# Fitting a nanobody to a Castellaniella ferredoxin

One lysine on a strand of the target was held in two ways at once: an aspartate of the starting nanobody met it with both a salt bridge and a backbone hydrogen bond. The target was a ferredoxin from an unclassified Castellaniella. The structures here were computed, and every change in binding is a prediction rather than a measurement.

The target sequence: MYIILTSKPGVYSATIRIGGTPIETYQYLFYGRCKAVFSLVRIDADIKIDIVEDTPPHIRNVVSSKFLDHFDTLDEARAELNHLVHFGGLDAVLQRCEPSGAVA

The starting nanobody: QVQLVESGGGLVQAGGSLRLSCAASGFTFSLATMAWYRQAPGKEREWVAAILILTGNTKYADSVKGRFTISRDNAKNTVYLQMNSLKPEDTAVYYCYVDFLGDYWGQGTQVTVSA

In silico complex, binder last:
Amino acid sequence: MYIILTSKPGVYSATIRIGGTPIETYQYLFYGRCKAVFSLVRIDADIKIDIVEDTPPHIRNVVSSKFLDHFDTLDEARAELNHLVHFGGLDAVLQRCEPSGAVA
Amino acid sequence: QVQLVESGGGLVQAGGSLRLSCAASGFTFSLATMAWYRQAPGKEREWVAAILILTGNTKYADSVKGRFTISRDNAKNTVYLQMNSLKPEDTAVYYCYVDFLGDYWGQGTQVTVSA
């Protein structure tokens, strides 16, 4: 099954330590600025996600993937991502990039 | 279509309390940062409080710290602002704001605090 892992530059970074395989990573550009980084991650069971705030004191939380939407296929996860971009209007772009996910 | 529906504004005496609600739809609620802003007549819009929906972590402007509480109900896709110990200087139009994949604003709800 698949999840969409989201980081928002200047707000928080989401990373996984173990149990997930990043497959595809995208930058969401809104008026030319990166507002989000999405990673499509394959998981076999729910995993723990580190959420670290980008501003001091860099508060860290651990969140379970059970609270995220799950997708049975990669194509379903891609479709959800494209749906999200639709709400960004004319100046929203998804740009595929190298997976930047951290493995602990 | 992103929709933000604010409610709970009104007239209250100083020292009183109000609870604002913002029902949200049309986006992935858990991925949002949501906030309240306010604008008094003749002043610039100012940030009041924010919540990271995914973690529940909150931040407050110094002027409201200890008096206001932002919270969420994930089952209802709703964010609240509990306003206690209200002062006349809290009089403003309060706006719900979401940072999801763009900036989205509610219509605003009037809060009036009488001396």

Numbering runs sequentially along each chain, not by an antibody scheme. That lysine was target K8, and its partner was binder D99 in CDR3. The same loop reached target Y28, F38 and L84, while CDR2 lay against target Y12, I51, E53, N61 and V63, and CDR1 touched target T6. Each variant was made from the best design so far, which we will call the working design.

## S30->L + A32->R + L52->N + D103->S

These four mutations, spread over all three loops, were predicted to weaken binding. Binder L52 had rested on target Y12, and binder D103 had paired with target K35. In CDR1, S30 had no lasting partner and A32 only grazed target K8.

The variant could not be placed reliably, so its new contacts were unknown. Losing a nonpolar contact and a charge pair may have hurt, as may putting arginine near a lysine, but no single mutation could be blamed.

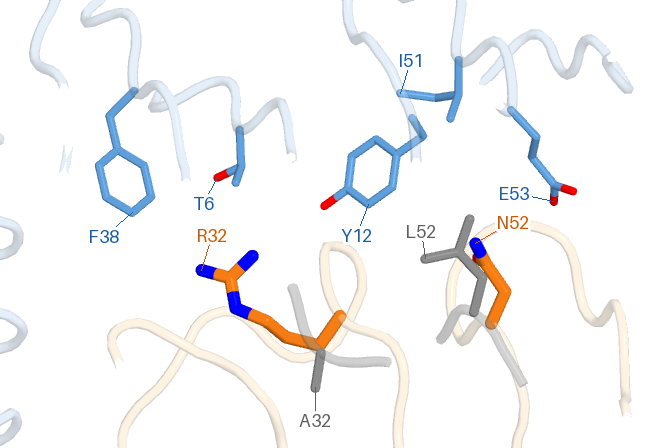
Binder L52->N and A32->R, with old side chains in gray, new ones in orange, and target T6, Y12, F38, I51 and E53 in blue. These views use one predicted model apiece and draw its polar contacts as dashes; some don't hold up in repeat predictions, and the text doesn't count them.

## N57->Q + D99->E

Lengthening two polar side chains by one carbon each was predicted to weaken binding. N57 in CDR2 had hydrogen-bonded to target E53 and N61, and D99 in CDR3 had bridged target K8 and K35. No dependable pose emerged. Both mutations preserved the chemical group, which suggests that reach mattered at one or both positions.

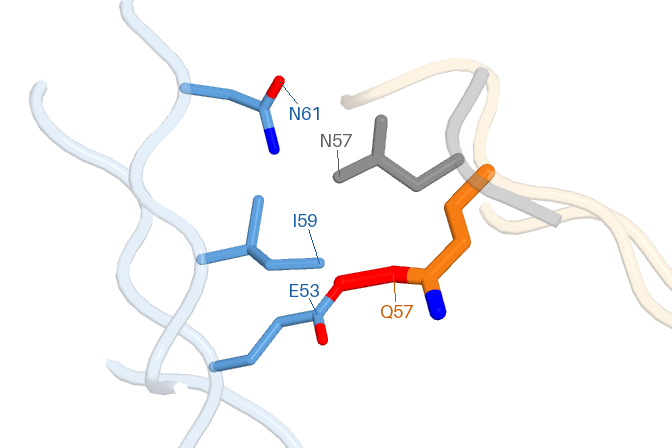
Binder N57->Q beside target E53, I59 and N61.

## L54->I

This CDR2 mutation was predicted to strengthen binding, and the variant became the working design. Leucine had lain against target I51 and V63; isoleucine kept both and added target Y12. Binder L31 also gained a backbone hydrogen bond to target K8. Isoleucine branches closer to the backbone, and that shape may have fitted this nonpolar patch more closely without adding bulk.

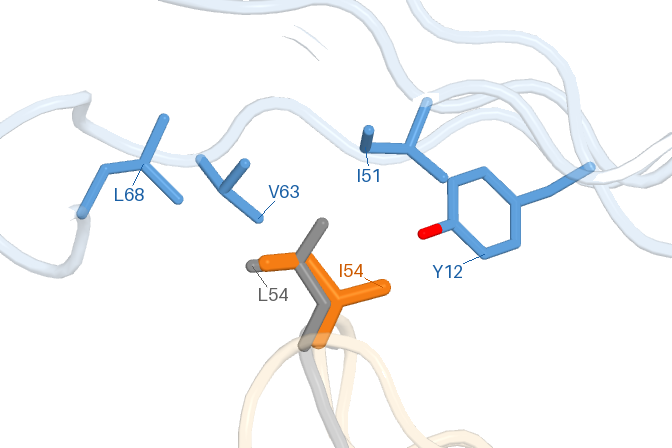
Binder L54->I among target Y12, I51, V63 and L68.

## N57->E + L101->I + D103->Y + Y104->H

Together, these mutations were predicted to weaken binding greatly. In the working design's CDR3, D103 had no steady partner and Y104 only brushed target F87 and G88. Binder L101, however, sat among target Y28, F38 and L84, with a backbone hydrogen bond to Y28, and binder N57 still bonded to target E53 and N61.

With no trustworthy pose, we can only infer a cause. Glutamate may have been repelled by target E53, or isoleucine may have fitted the leucine's place poorly.

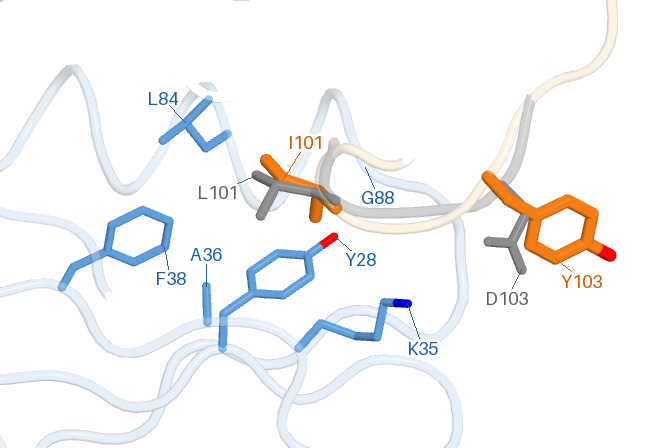
Binder L101->I and D103->Y, laid onto the earlier design's pose, near target Y28, K35, F38 and L84.

## G102->N

This CDR3 mutation was predicted to leave binding about the same, and it was not kept. Glycine had only skimmed target F30. Asparagine settled against target F30 and G88 and hydrogen-bonded to the backbone of target F87, but binder L101 lost its backbone bond to target Y28. The gains and the loss may have cancelled.

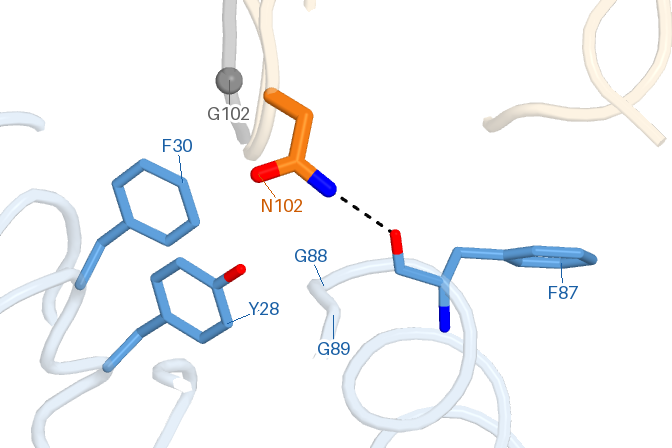
Binder G102->N with target Y28, F30, F87 and G88.

## N57->F

Phenylalanine at this CDR2 position was predicted to weaken binding sharply. Asparagine's amide can both donate and accept hydrogen bonds, and it had engaged target E53 and N61. A phenyl ring offers neither ability and needs more room. The variant had no reliable pose, but this lone mutation suggested that the small polar side chain mattered.

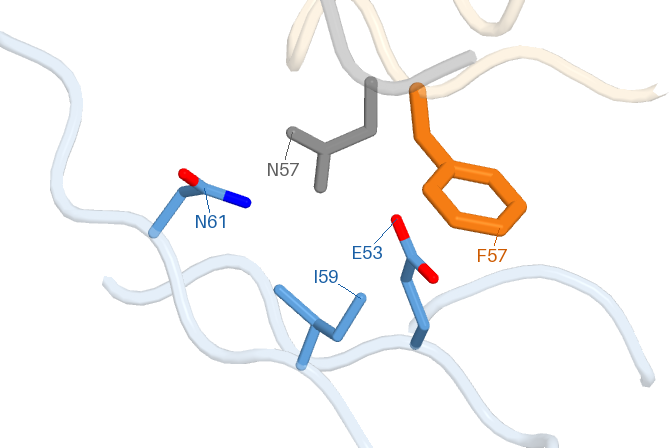
Binder N57->F next to target E53, I59 and N61.

## L31->I + L52->E + I54->G + F100->L

This combination was predicted to weaken binding by a wide margin. All four original residues had made nonpolar contacts: binder L31 with target T6, binder L52 with target Y12, binder I54 with target Y12, I51 and V63, and binder F100 with target L84.

The new arrangement was uncertain. Glycine removed a side chain, glutamate brought negative charge near target E53, and leucine replaced a broad ring, so several explanations remained open.

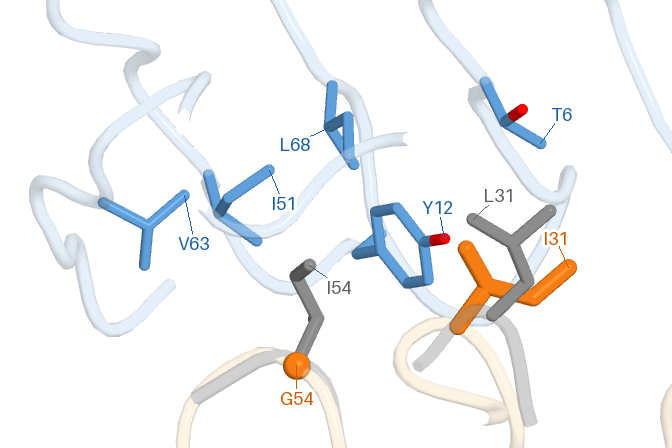
Binder L31->I and I54->G, superimposed on the earlier design's pose, with target T6, Y12, I51 and V63.

## L101->T

Threonine in this CDR3 position was predicted to weaken binding severely. Leucine had reached into the cluster of target Y28, F38 and L84. Threonine is shorter, branches early and carries a hydroxyl, so it probably filled that hydrophobic space poorly, although there was no dependable pose to confirm this.

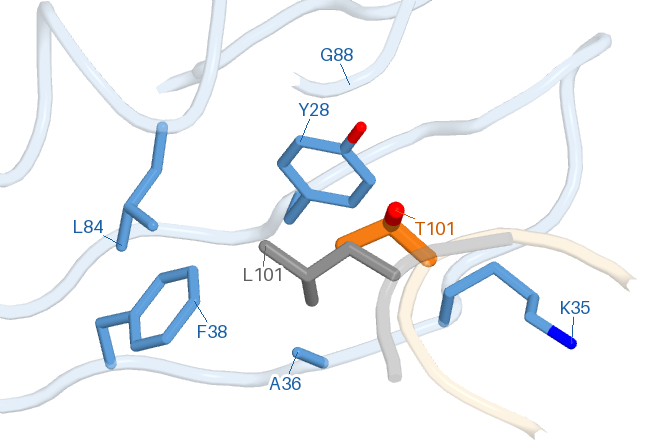
Binder L101->T, overlaid on the earlier design's pose, near target Y28, F38 and L84.

## L31->I

On its own, this CDR1 mutation was predicted to strengthen binding, and it joined the working design. Like leucine, isoleucine touched target T6 and made a backbone hydrogen bond to target K8, so the contacts did not explain the gain. Notice that the same mutation had been part of a badly faring group of four: a combination can hide a useful change.

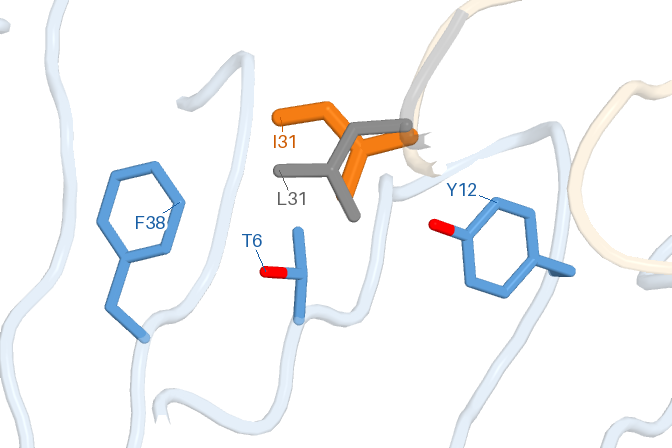
Binder L31->I beside target T6, Y12 and F38.

## I54->L + F100->L

This pair was predicted to weaken binding greatly. I54 in CDR2 had contacted target Y12 and I51, while F100 in CDR3 had leaned on target L84 and F87, both helical residues. The variant could not be positioned with confidence.

Leucine at 54 had been compatible with a pose in the starting design, whereas F100->L had now appeared in two large setbacks. That cast suspicion on losing the ring, though the mutation was never tested alone.

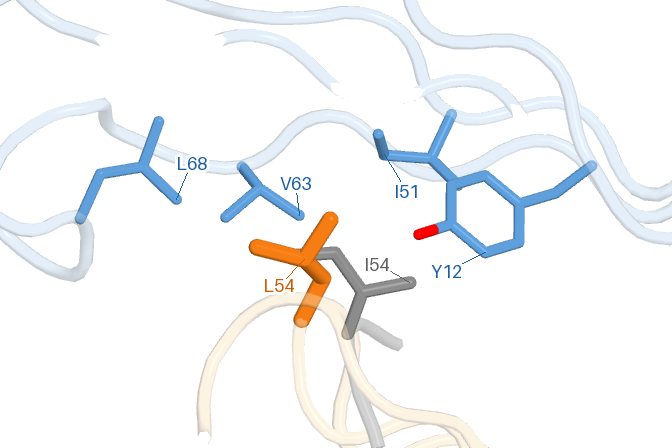
Binder I54->L amid target Y12, I51, V63 and L68.

## K59->L + F100->Y

These mutations in CDR2 and CDR3 were predicted to weaken binding. Binder K59 had only lightly touched target E53 and T55, and leucine found no steady partner. Binder Y100 made a backbone hydrogen bond to target K8 but gave up phenylalanine's packing against target L84 and F87, and binder I31 lost its own bond to that lysine. The added hydroxyl may have suited the nonpolar surface poorly, but the two mutations were not separated.

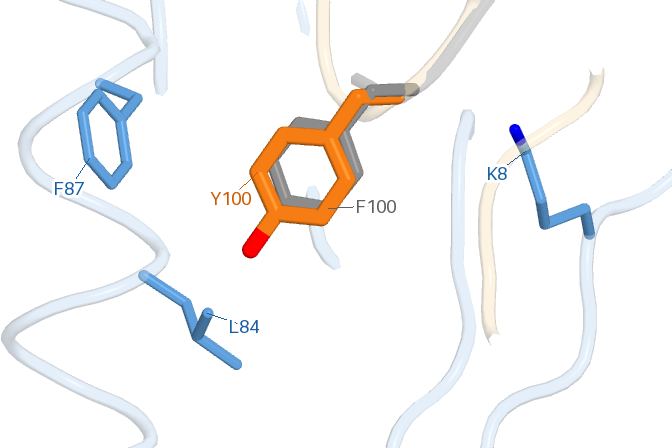
Binder F100->Y with target K8, L84 and F87.

## S30->R + L52->I

This pair was predicted to strengthen binding, and both mutations were carried forward. In CDR1, where serine had made no lasting contact, R30 lay against target F67 and hydrogen-bonded to its backbone. In CDR2, I52 retained leucine's contacts with target Y12 and E53 and added target V11.

Elsewhere, the backbone bond of binder I31 moved from target K8 to Y12, binder V2 left target F87, and binder I54 left target I51. Arginine's reach, isoleucine's shape or both apparently outweighed those losses.

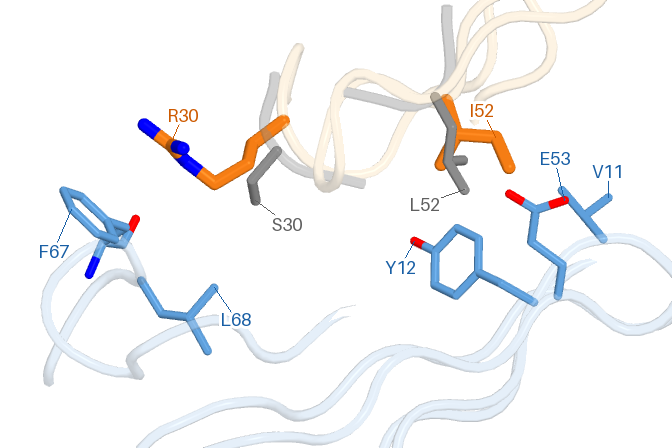
Binder L52->I and S30->R with target V11, Y12, E53, F67 and L68.

## N57->Y

Tyrosine at this CDR2 position was predicted to weaken binding drastically. No credible pose replaced the one in which asparagine had bonded to target E53 and N61. Tyrosine can hydrogen-bond, but its hydroxyl sits at the far end of a ring. Every replacement tried here was larger than asparagine and appeared in a poorer variant, consistent with a need for short polar reach.

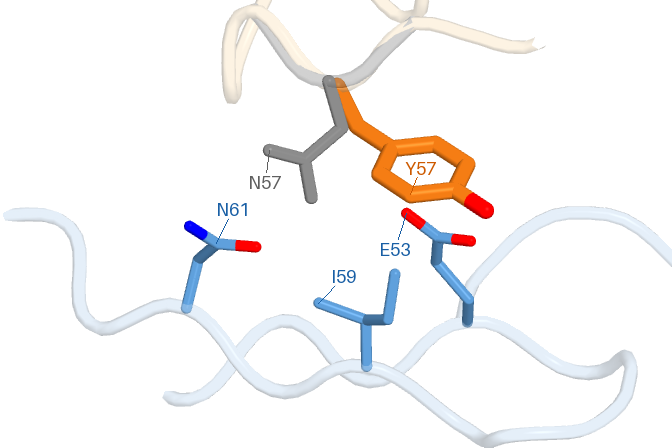
Binder N57->Y, placed on the earlier design's pose, beside target E53, I59 and N61.

## R30->H

Histidine in this CDR1 position was predicted to weaken binding. It rested on target L68, giving up arginine's packing and hydrogen bond with target F67. Being shorter and mostly uncharged, it probably could not serve that backbone as well.

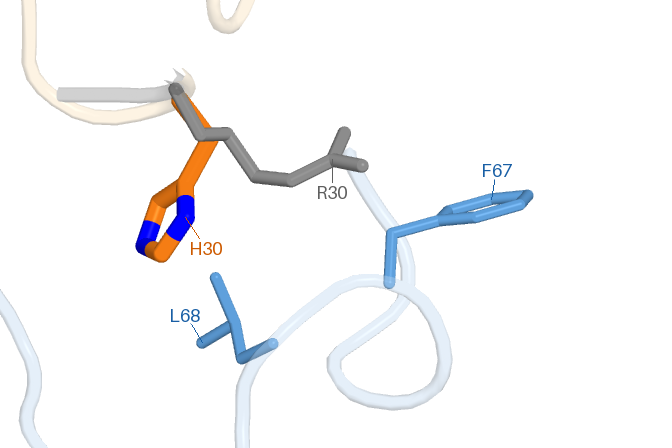
Binder R30->H near target F67 and L68.

## R30->F

With phenylalanine at the same position, binding was again predicted to weaken. This ring also traded target F67 for L68, and although binder I54 recovered its contact with target I51, that did not compensate. Both rings pointed to the same inference: packing alone was a poor substitute for a long, positively charged hydrogen-bond donor.

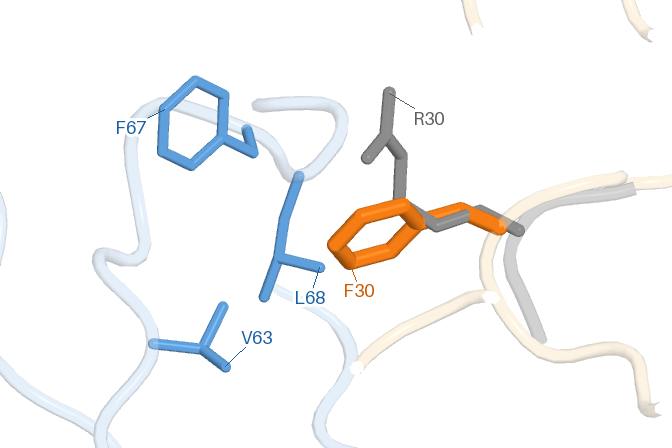
Binder R30->F near target V63, F67 and L68.

## F27->V + L101->M + G102->N + Y104->W

These four mutations were predicted to strengthen binding greatly, and all entered the working design. In CDR3, M101 kept leucine's contacts with target Y28, F38 and L84 and also reached target F87. Binder N102 lay against target F30 and G88 and bonded to the backbone of target F87, where glycine had made only glancing contacts with target F30 and K35. Binder W104 rested on target F87, which tyrosine had merely brushed. In CDR1, V27 gave up phenylalanine's faint contact with that same residue.

Elsewhere, framework V2 returned to target F87, and binder R30 gained packing with target L68 and a salt bridge to target D69. Backbone bonds from binder I31 to target Y12 and from binder F100 to target K8 were lost.

G102->N had been neutral alone, when it cost the neighbouring backbone bond to target Y28. Here that bond survived, perhaps because methionine is flexible. Enclosing target F87 was a plausible source of the gain, but no one mutation could take the credit.

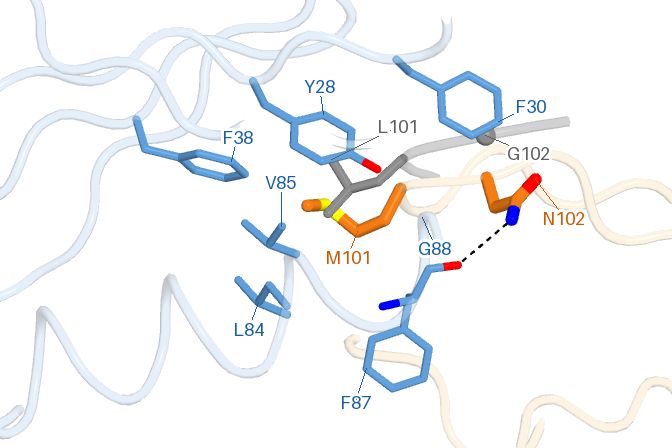
Binder L101->M and G102->N among target Y28, F30, F38, L84, F87 and G88.

## What this target wants from a binder

That variant was the best overall, predicted to bind far more strongly than the start. It carried F27->V + S30->R + L31->I + L52->I + L54->I + L101->M + G102->N + Y104->W.

The final sequence: QVQLVESGGGLVQAGGSLRLSCAASGVTFRIATMAWYRQAPGKEREWVAAIIIITGNTKYADSVKGRFTISRDNAKNTVYLQMNSLKPEDTAVYYCYVDFMNDWWGQGTQVTVSA

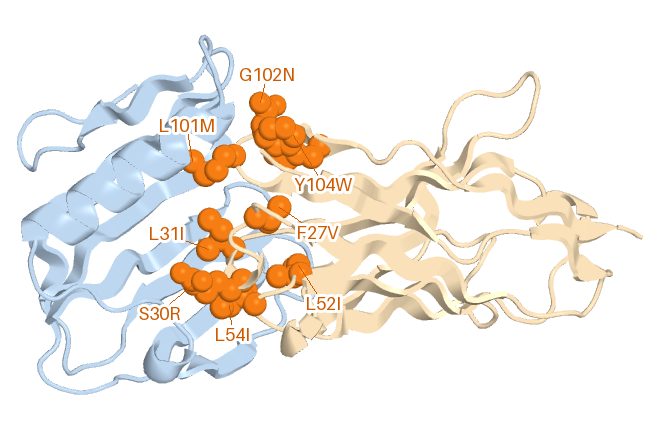
The whole final complex, with the target in pale blue, the binder in pale orange, and side chains that differ from the start as orange spheres.

The predictions favored a CDR3 that covered target Y28, F38, L84 and F87 with substantial nonpolar side chains: phenylalanine at 100, leucine or methionine at 101 and, in the best combination, tryptophan at 104 alongside asparagine at 102. On the target's strands, they favored isoleucine at binder positions 31 and 54, and also at 52, where it arrived with a second mutation.

Among polar contacts, they favored binder R30 reaching toward target F67 to D69, binder N57 meeting target E53 and N61, and keeping binder D99 with target K8 and K35. Binder K59 and D103 supplied further salt bridges, to target E53 and K35 respectively, though less consistently.

The clearest things to avoid, judging from single mutations, were rings at binder positions 30 and 57 and a short polar side chain at 101. Combinations also argued, less firmly, against lengthening 99, replacing the phenylalanine at 100, or stripping the hydrophobic side chains from 52 and 54.